# Antibody replacements at a helical site on a DUF1190 protein

A tyrosine stood among the charged side chains of a helix in the target, a DUF1190 domain-containing protein from Alphaproteobacteria. A series of antibody Fv mutants was ranked against the site around it. All structures and binding effects described here were computed, and none was measured.

Target sequence: MRKRAAISVFLVLLSGSAGAQSLRDLRARDAEERALSREAAYTSKICGRAIDASIDWRSAEQWPEKESLAEACDGALGAVETVCRAGRTNIVSSFVCAGDGAGPSLSGTTLRYGASPGRNGYAATLATIGGRD

Starting heavy and light chains: VH: QVQLVQSGAEVKKPGASVKVSCKASGYISAVDFINWMRQAPGQGLEWMGWIYLYDSETKYADKFQGRVTFTLDTSISTAYMELSRLRSDDTAVYYCARSDSRRDPLDYWGQGTLVTVSS VL: DVVMTQSPLSLPVTLGQPASISCRSSQSLLDSKGDTLLHWYLQKPGQSPQLLIYKVSNRFSGVPDRFSGSGSGTDFTLKISRVEAEDVGVYYCMQSLKGPSTFGQGTKLEIK

Computed backbone of the complex, before any changes:
Amino acid sequence: MRKRAAISVFLVLLSGSAGAQSLRDLRARDAEERALSREAAYTSKICGRAIDASIDWRSAEQWPEKESLAEACDGALGAVETVCRAGRTNIVSSFVCAGDGAGPSLSGTTLRYGASPGRNGYAATLATIGGRD
Amino acid sequence: QVQLVQSGAEVKKPGASVKVSCKASGYISAVDFINWMRQAPGQGLEWMGWIYLYDSETKYADKFQGRVTFTLDTSISTAYMELSRLRSDDTAVYYCARSDSRRDPLDYWGQGTLVTVSS
Amino acid sequence: DVVMTQSPLSLPVTLGQPASISCRSSQSLLDSKGDTLLHWYLQKPGQSPQLLIYKVSNRFSGVPDRFSGSGSGTDFTLKISRVEAEDVGVYYCMQSLKGPSTFGQGTKLEIK
Repeated sequence: MRKRAAISVFLVLLSGSAGAQSLRDLRARDAEERALSREAAYTSKICGRAIDASIDWRSAEQWPEKESLAEACDGALGAVETVCRAGRTNIVSSFVCAGDGAGPSLSGTTLRYGASPGRNGYAATLATIGGRD
Repeated sequence: QVQLVQSGAEVKKPGASVKVSCKASGYISAVDFINWMRQAPGQGLEWMGWIYLYDSETKYADKFQGRVTFTLDTSISTAYMELSRLRSDDTAVYYCARSDSRRDPLDYWGQGTLVTVSS
Repeated sequence: DVVMTQSPLSLPVTLGQPASISCRSSQSLLDSKGDTLLHWYLQKPGQSPQLLIYKVSNRFSGVPDRFSGSGSGTDFTLKISRVEAEDVGVYYCMQSLKGPSTFGQGTKLEIK
């Protein structure tokens, strides 16, 4: 498949100072999404099934610029790996990394983790998804 | 289980480039990484970067940024490291090694490739 | 960059005696999942490095139980309970928490 649509969007964002800032924002978000995707790909390998991962950027409008949101979600994915290693591979099929500090919640098989800067999500997420047989 | 076999020793002149191959056999996952390290004679180990096998994304240590390129040929299960504008202090044994993620240990190593840079 | 400092840099040991190697990191190696990303490698003469201990204290497959690792935070130790001739080589600690991954200077173990 060709990638010409992505180039067109990129070129529109190059106009003016606001365009330059928007391009830096898009590159930073793309880097964060790739980092989350790599972590989720490892989690998917451990679980033996695909886990869709995405970032809720609306929830992250006040996230500190110099802090990685994707990295803040690593602990929650680690908890998913823990339950998968115990043989419970059907608990999570979709993961949402968010920046609103809400902590973990599971709705169906969608795990959402609302990260806080500097807080490790592993134990809280394990408590949320590890209690059901 | 996993074996990494590297290309043979090379002798280069300053200013040249070298391309070292690392062929994987046995079980290796598409979500694994191939890391590259080097070791100058009588010195310790230095990490150069990794390549992600799934999509060929790379990370280079800042010291090598602009001189090193990692590539893959997935049809023959081979990773490559190319280092350009060689200097005499690039004389080292170059190693490839696998990891399951960028945080996991380097569990399987190639045998090493001596690159000598001299006039 | 995370600085890894090993001591001693040279370790002559009598066969059958214990050996201990220290590694200190310039910052904590604890990751978000509660793992401490400190690993130990042995490079025997003329060979590539081989993994001995991963994540502080886990022996890699095939590593004899006379090798053990311990530590927390920034201070780590590799111990060999009874040194054998095949243990000769250079031991490296390595952190994998922060890029670039970094190694200690190495500890050369040799039989005196």

Numbering is sequential along each chain and follows no antibody scheme. The target tyrosine, Tyr42, lay against heavy Ser101 and hydrogen-bonded to heavy Asp104. Among the target's basic residues, Arg34 paired with heavy Glu57, Lys45 paired with heavy Asp32 and Asp100, and Arg38 met heavy Phe33, Trp50 and Tyr52. Its acidic Glu39, Asp74 and Glu81 were shared among heavy Arg102, heavy Arg103 and light Lys33.

Each mutant was compared with the parent sequence, the best design at that point, and was carried forward only if it came out ahead.

## Heavy D32E/Y52W

Heavy D32E/Y52W was a predicted loss. Asp32 in CDR-H1 had formed a salt bridge with target Lys45, and Tyr52 in CDR-H2 had rested on target Arg38. Both replacements kept the chemical class but added bulk, which may have spoiled the fit. The mutant could not be placed reliably, so its contacts were unknown.

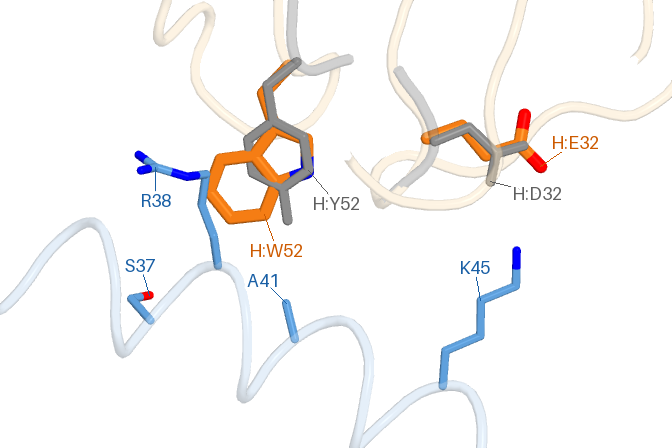
Heavy D32E/Y52W near target Arg38 and Lys45, with old side chains gray, new ones orange and target residues blue. These views use one predicted model apiece and draw its polar contacts as dashes; the text goes by what most predictions agree on, which may be fewer bonds.

## Heavy R102V/R103Y

In CDR-H3, heavy R102V/R103Y came out behind in the prediction and gave no dependable complex. Both arginines had paired with target Glu39, and Arg103 also with target Asp74. Losing those attractions probably outweighed any relief of repulsion between heavy Arg102 and target Arg38.

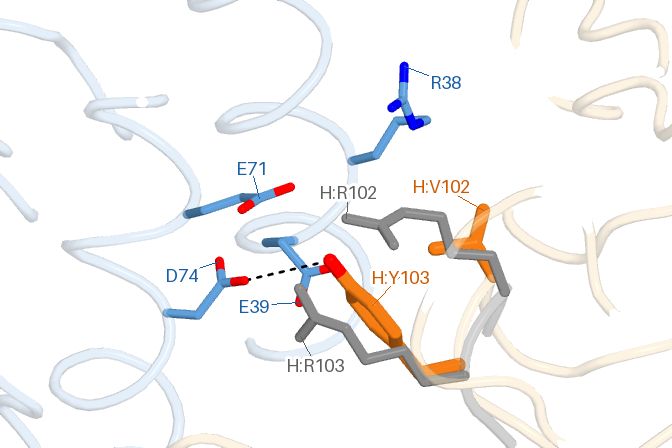
Heavy R102V/R103Y beside target Arg38, Glu39, Glu71 and Asp74.

## Light D31T/K33N

Light D31T/K33N, in CDR-L1, was predicted to be damaging. Asp31 had only grazed target Asn120, whereas Lys33 had lain over target Gly78 and paired with Glu81. A short, neutral asparagine could not supply that salt bridge, a plausible cause, although the mutant's binding geometry was uncertain.

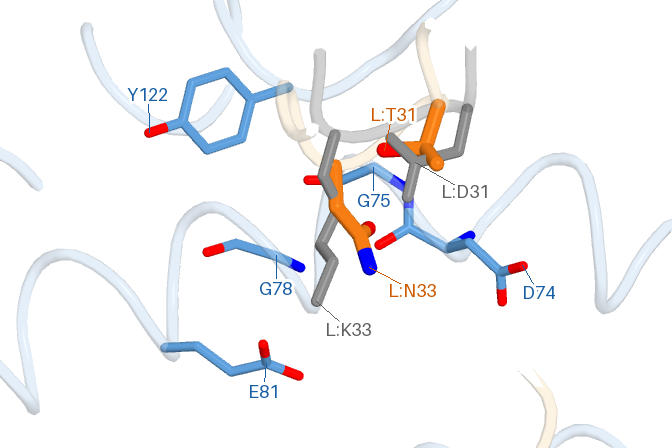
Light D31T/K33N with target Asp74, Gly78, Glu81 and Tyr122.

## Heavy V31M/E57Y

Heavy V31M/E57Y was expected to be a weaker binder. Val31 had sat against target Ala41, and Glu57 had balanced target Arg34. No trustworthy arrangement emerged, leaving crowding by methionine and loss of the charge pair as possible explanations.

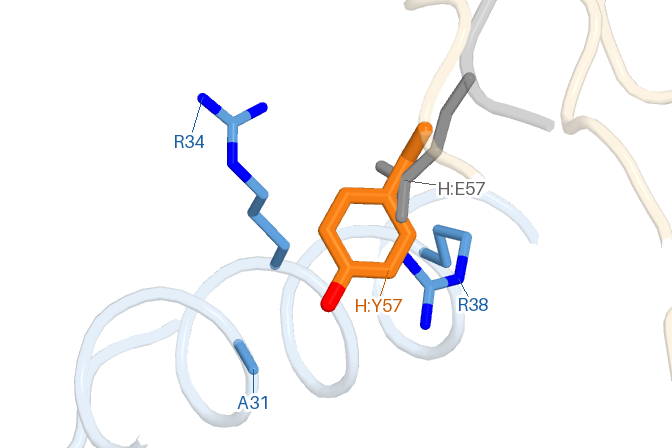
Heavy E57Y near target Ala31, Arg34 and Arg38.

## Heavy W50E/R103S

Heavy W50E/R103S gave a large predicted loss, with the complex left unresolved. The replacements removed an aromatic surface from target Arg38 and the arginine linking target Glu39 and Asp74. Either removal could have been costly.

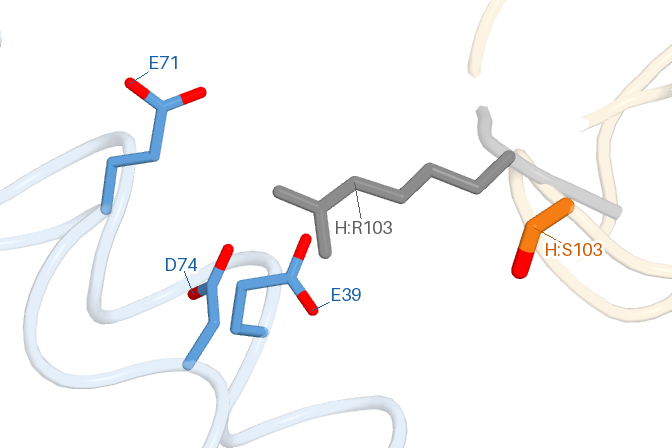
Heavy R103S facing target Glu39, Glu71 and Asp74.

## Heavy V31M/D100W

Heavy V31M/D100W fell behind the parent sequence in the prediction. Tryptophan put a bulky, neutral ring where Asp100 had paired with target Lys45, and methionine lengthened the side chain beside target Ala41. Neither was tested alone, and the new contacts could not be assigned.

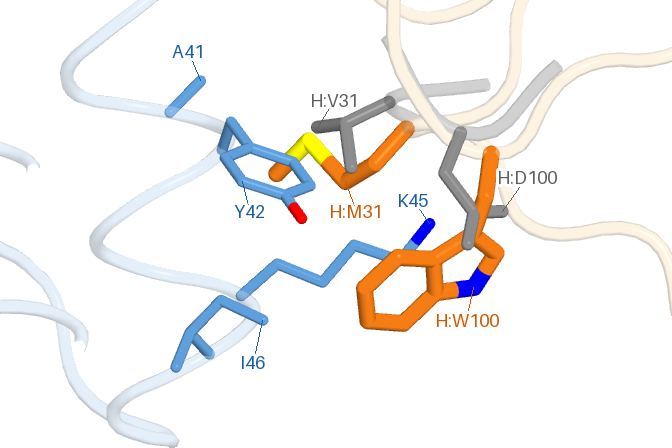
Heavy V31M/D100W alongside target Ala41, Tyr42, Lys45 and Ile46.

## Light G34Q

Light G34Q gave a large predicted gain and became the parent sequence. The CDR-L1 glycine had made no lasting target contact, while glutamine reached target Tyr122. Laying its methylenes and flat amide against that tyrosine probably extended the interface.

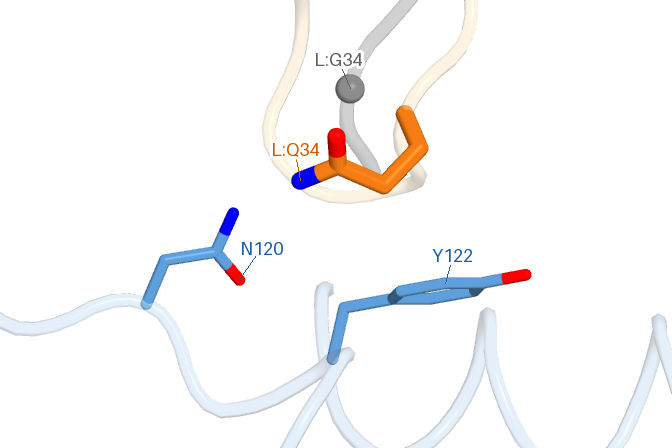
Light G34Q near target Asn120 and Tyr122.

## Heavy D100E

Heavy D100E was predicted to be tolerated, ranking about level, and was not kept. Glutamate paired with target Lys45 just as aspartate had, suggesting that the flexible lysine accommodated either length.

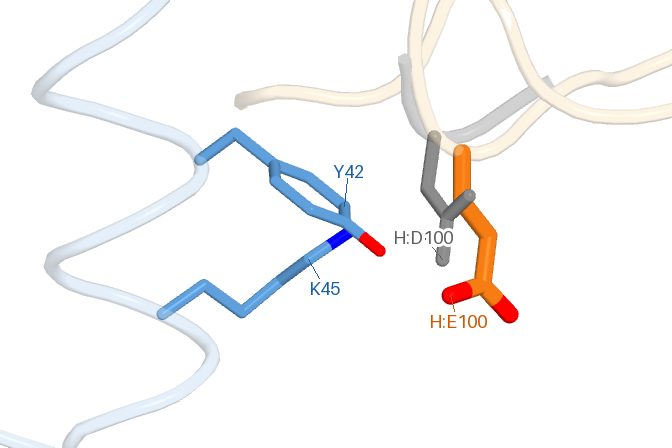
Heavy D100E beside target Tyr42 and Lys45.

## Light S101L

Light S101L left predicted binding essentially unchanged, and the parent sequence stood. Neither serine nor leucine at this CDR-L3 position touched the target consistently.

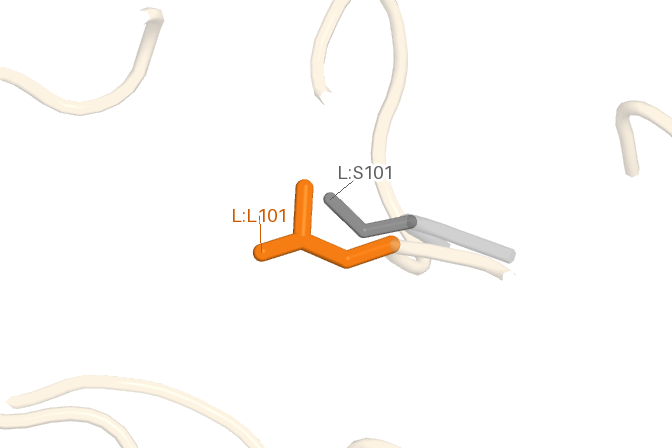
Light S101L, with no target residue close enough to draw.

## Heavy F33V/light D31S

Heavy F33V/light D31S came out ahead in the prediction, and both replacements were kept. Valine gave up the phenylalanine's contact with target Arg38, while light Ser31 brushed target Asn120 as aspartate had. Elsewhere, heavy Ser29 and Val31 gained contact with target Lys45, and heavy Tyr54 hydrogen-bonded to target Ser37. Removing the ring may have let the heavy loops resettle, but neither replacement could be credited alone.

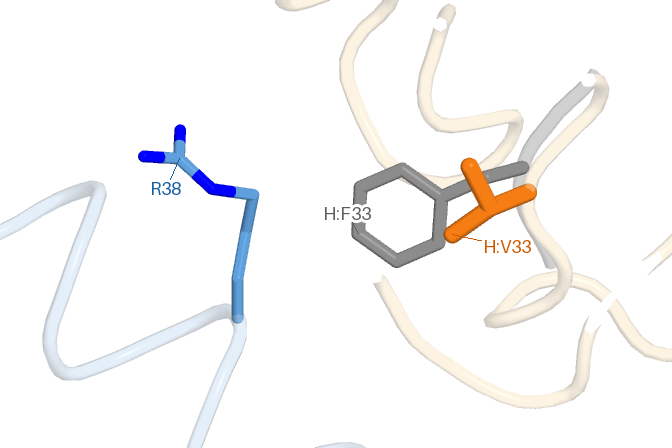
Heavy F33V next to target Arg38.

## Light Q34G

The reversion light Q34G was expected to be a much weaker binder. Glycine retained only a glancing contact with target Tyr122, supporting the inference that the glutamine's packing mattered.

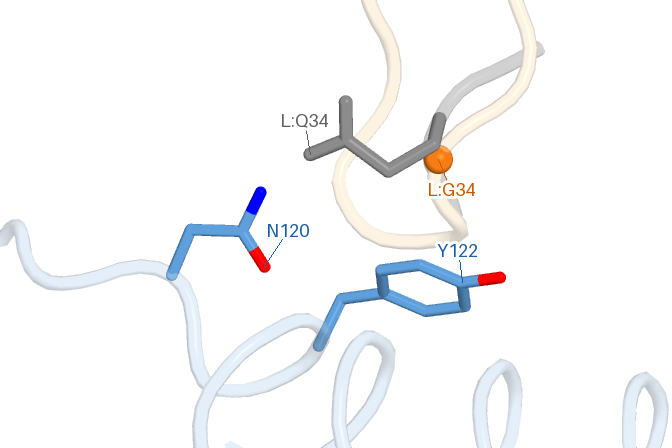
Light Q34G near target Asn120 and Tyr122.

## Light K33S

Light K33S was predicted to be severely damaging. In this parent sequence, Lys33 had paired with target Glu39 and Glu81 and lain across Asp74 and Gly78. Serine merely skimmed the surface, and heavy Glu57 also lost a salt bridge to target Arg38. The acidic patch appeared to need both reach and positive charge.

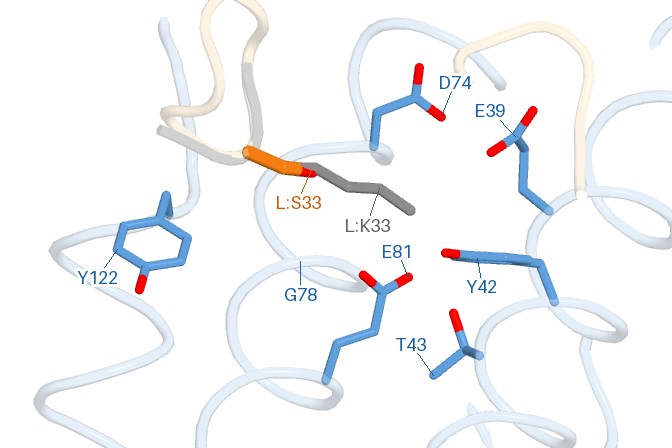
Light K33S among target Glu39, Asp74, Gly78, Glu81 and Tyr122.

## Light S32Y/K33R

Light S32Y/K33R produced a predicted loss. Tyr32 kept the backbone hydrogen bond to target Asn120 and added packing on Glu71, Asp74 and Asn120, while light Arg33 preserved the salt bridges to target Glu39 and Glu81. However, heavy Arg103 lost its pairing with target Asp74, as did heavy Glu57 with target Arg38. The larger side chains may have gained surface at the expense of more useful interactions.

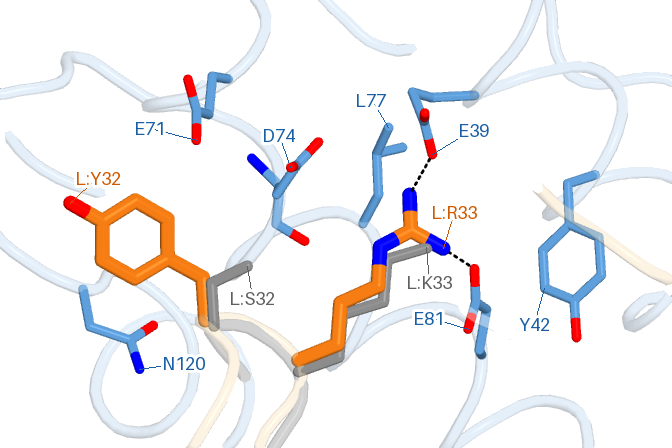
Light S32Y/K33R with target Glu39, Glu71, Asp74, Glu81 and Asn120.

## Heavy R103I/light S32G

Heavy R103I/light S32G came out far behind in the prediction, without a credible bound structure. Isoleucine could not reproduce the arginine's salt bridges to target Glu39 and Asp74. Glycine may also have loosened the backbone that had hydrogen-bonded to target Asn120.

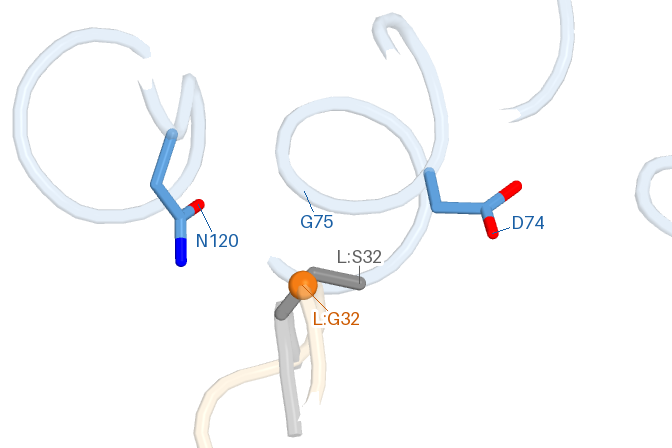
Light S32G near target Asp74, Gly75 and Asn120.

## Heavy Y54I/D100E

Heavy Y54I/D100E was predicted to be advantageous and was carried forward. Tyr54 had hydrogen-bonded to target Ser37 and contacted Ser37, Arg38 and Ala41, whereas isoleucine leaned only on Arg38. Heavy Glu100 maintained the pairing with target Lys45. The earlier neutral result for D100E pointed toward Y54I, though it came from a different parent sequence. The reduced contacts did not explain the gain.

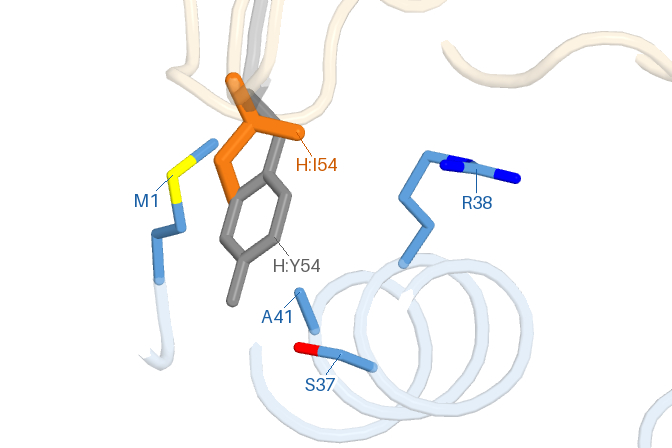
Heavy Y54I beside target Ser37, Arg38 and Ala41.

## Heavy V31E/R103Y

For heavy V31E/R103Y, the predicted loss was large. Val31 had touched target Ala41 and Tyr42; glutamate touched Ala41 and Lys45 without forming a salt bridge. Heavy Tyr103 hardly engaged the acidic patch, forfeiting the arginine's pairing with target Asp74, and heavy Arg102 shifted from target Asp74 to Glu71. Leaving Asp74 without either arginine probably contributed.

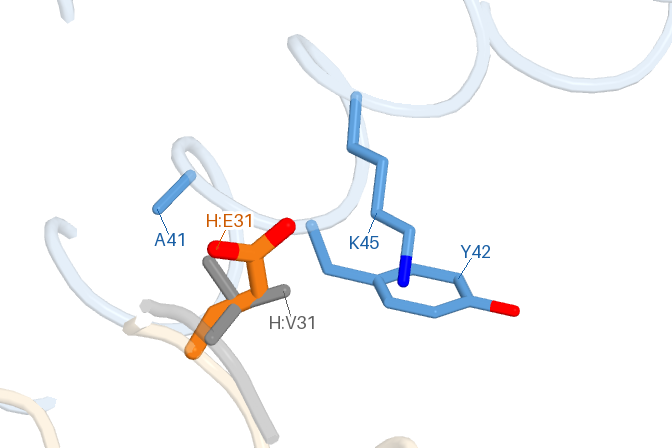
Heavy V31E facing target Ala41, Tyr42 and Lys45.

## Light S101L on the later parent sequence

Light S101L was now expected to be a stronger binder, and it was kept. Leucine, like serine, made no persistent target contact. Heavy Arg103 regained a salt bridge to target Glu39, while heavy Asp32 lost its bridge to target Lys45. The benefit was presumably indirect, perhaps through loop positioning, and dependent on the intervening replacements.

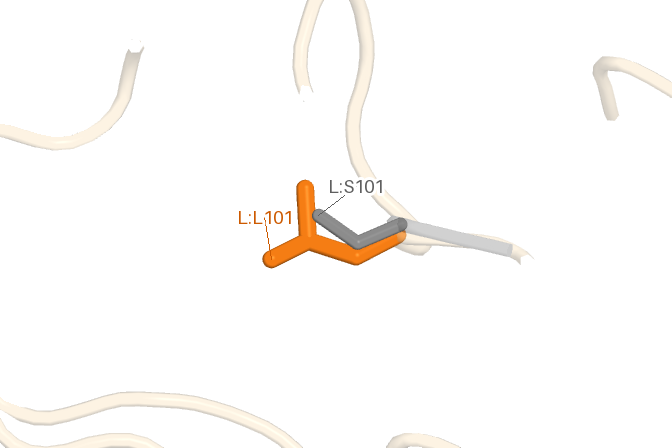
Light S101L, with no target residue within drawing range.

## What the predictions favored

The best design carried heavy F33V/Y54I/D100E and light D31S/G34Q/S101L. It came out far ahead of the start in the prediction, with a confidently modelled interface.

Final sequences: VH: QVQLVQSGAEVKKPGASVKVSCKASGYISAVDVINWMRQAPGQGLEWMGWIYLIDSETKYADKFQGRVTFTLDTSISTAYMELSRLRSDDTAVYYCARSESRRDPLDYWGQGTLVTVSS VL: DVVMTQSPLSLPVTLGQPASISCRSSQSLLSSKQDTLLHWYLQKPGQSPQLLIYKVSNRFSGVPDRFSGSGSGTDFTLKISRVEAEDVGVYYCMQSLKGPLTFGQGTKLEIK

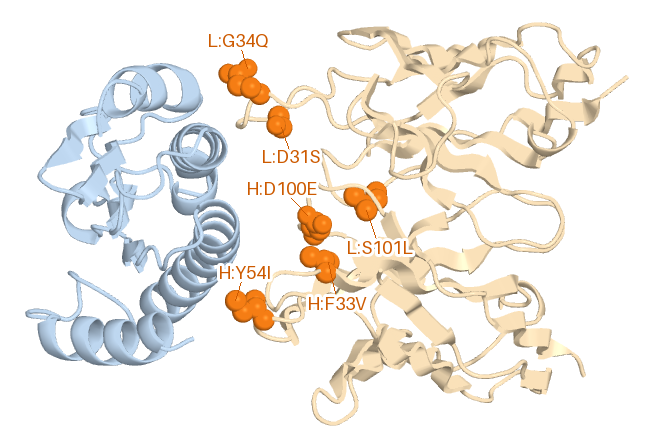
The final complex, with the target pale blue, the binder pale orange and side chains that differ from the start as orange spheres.

The clearest preferences, each isolated by a single replacement, were a long, positive side chain at light Lys33 for target Glu39 and Glu81, and light Gln34 over glycine against target Tyr122. Heavy Arg102 and Arg103 completed the charge match with target Glu39 and Asp74. Every mutant lacking Arg103 fell behind, although each also carried another replacement.

Heavy Val31, Ser101 and Asp104 surrounded target Tyr42 with compact packing and a hydrogen bond, and light Ser32 held target Asn120 through a backbone hydrogen bond. Heavy Tyr52 and Ile54 supplied packing for target Arg38, while acidic heavy Asp55 and Glu57 paired with target Arg38 and Arg34, respectively. Heavy Phe33 appeared dispensable, as did a steady salt bridge to target Lys45, which ended up against heavy Ser29.

Overall, the predictions favored long basic side chains facing the acidic patch, acids and moderate bulk around the target's arginines, and a side chain reaching target Tyr122. They disfavored mutants that stripped the binder's positive charges, and generally those that combined replacements to enlarge residues already in contact.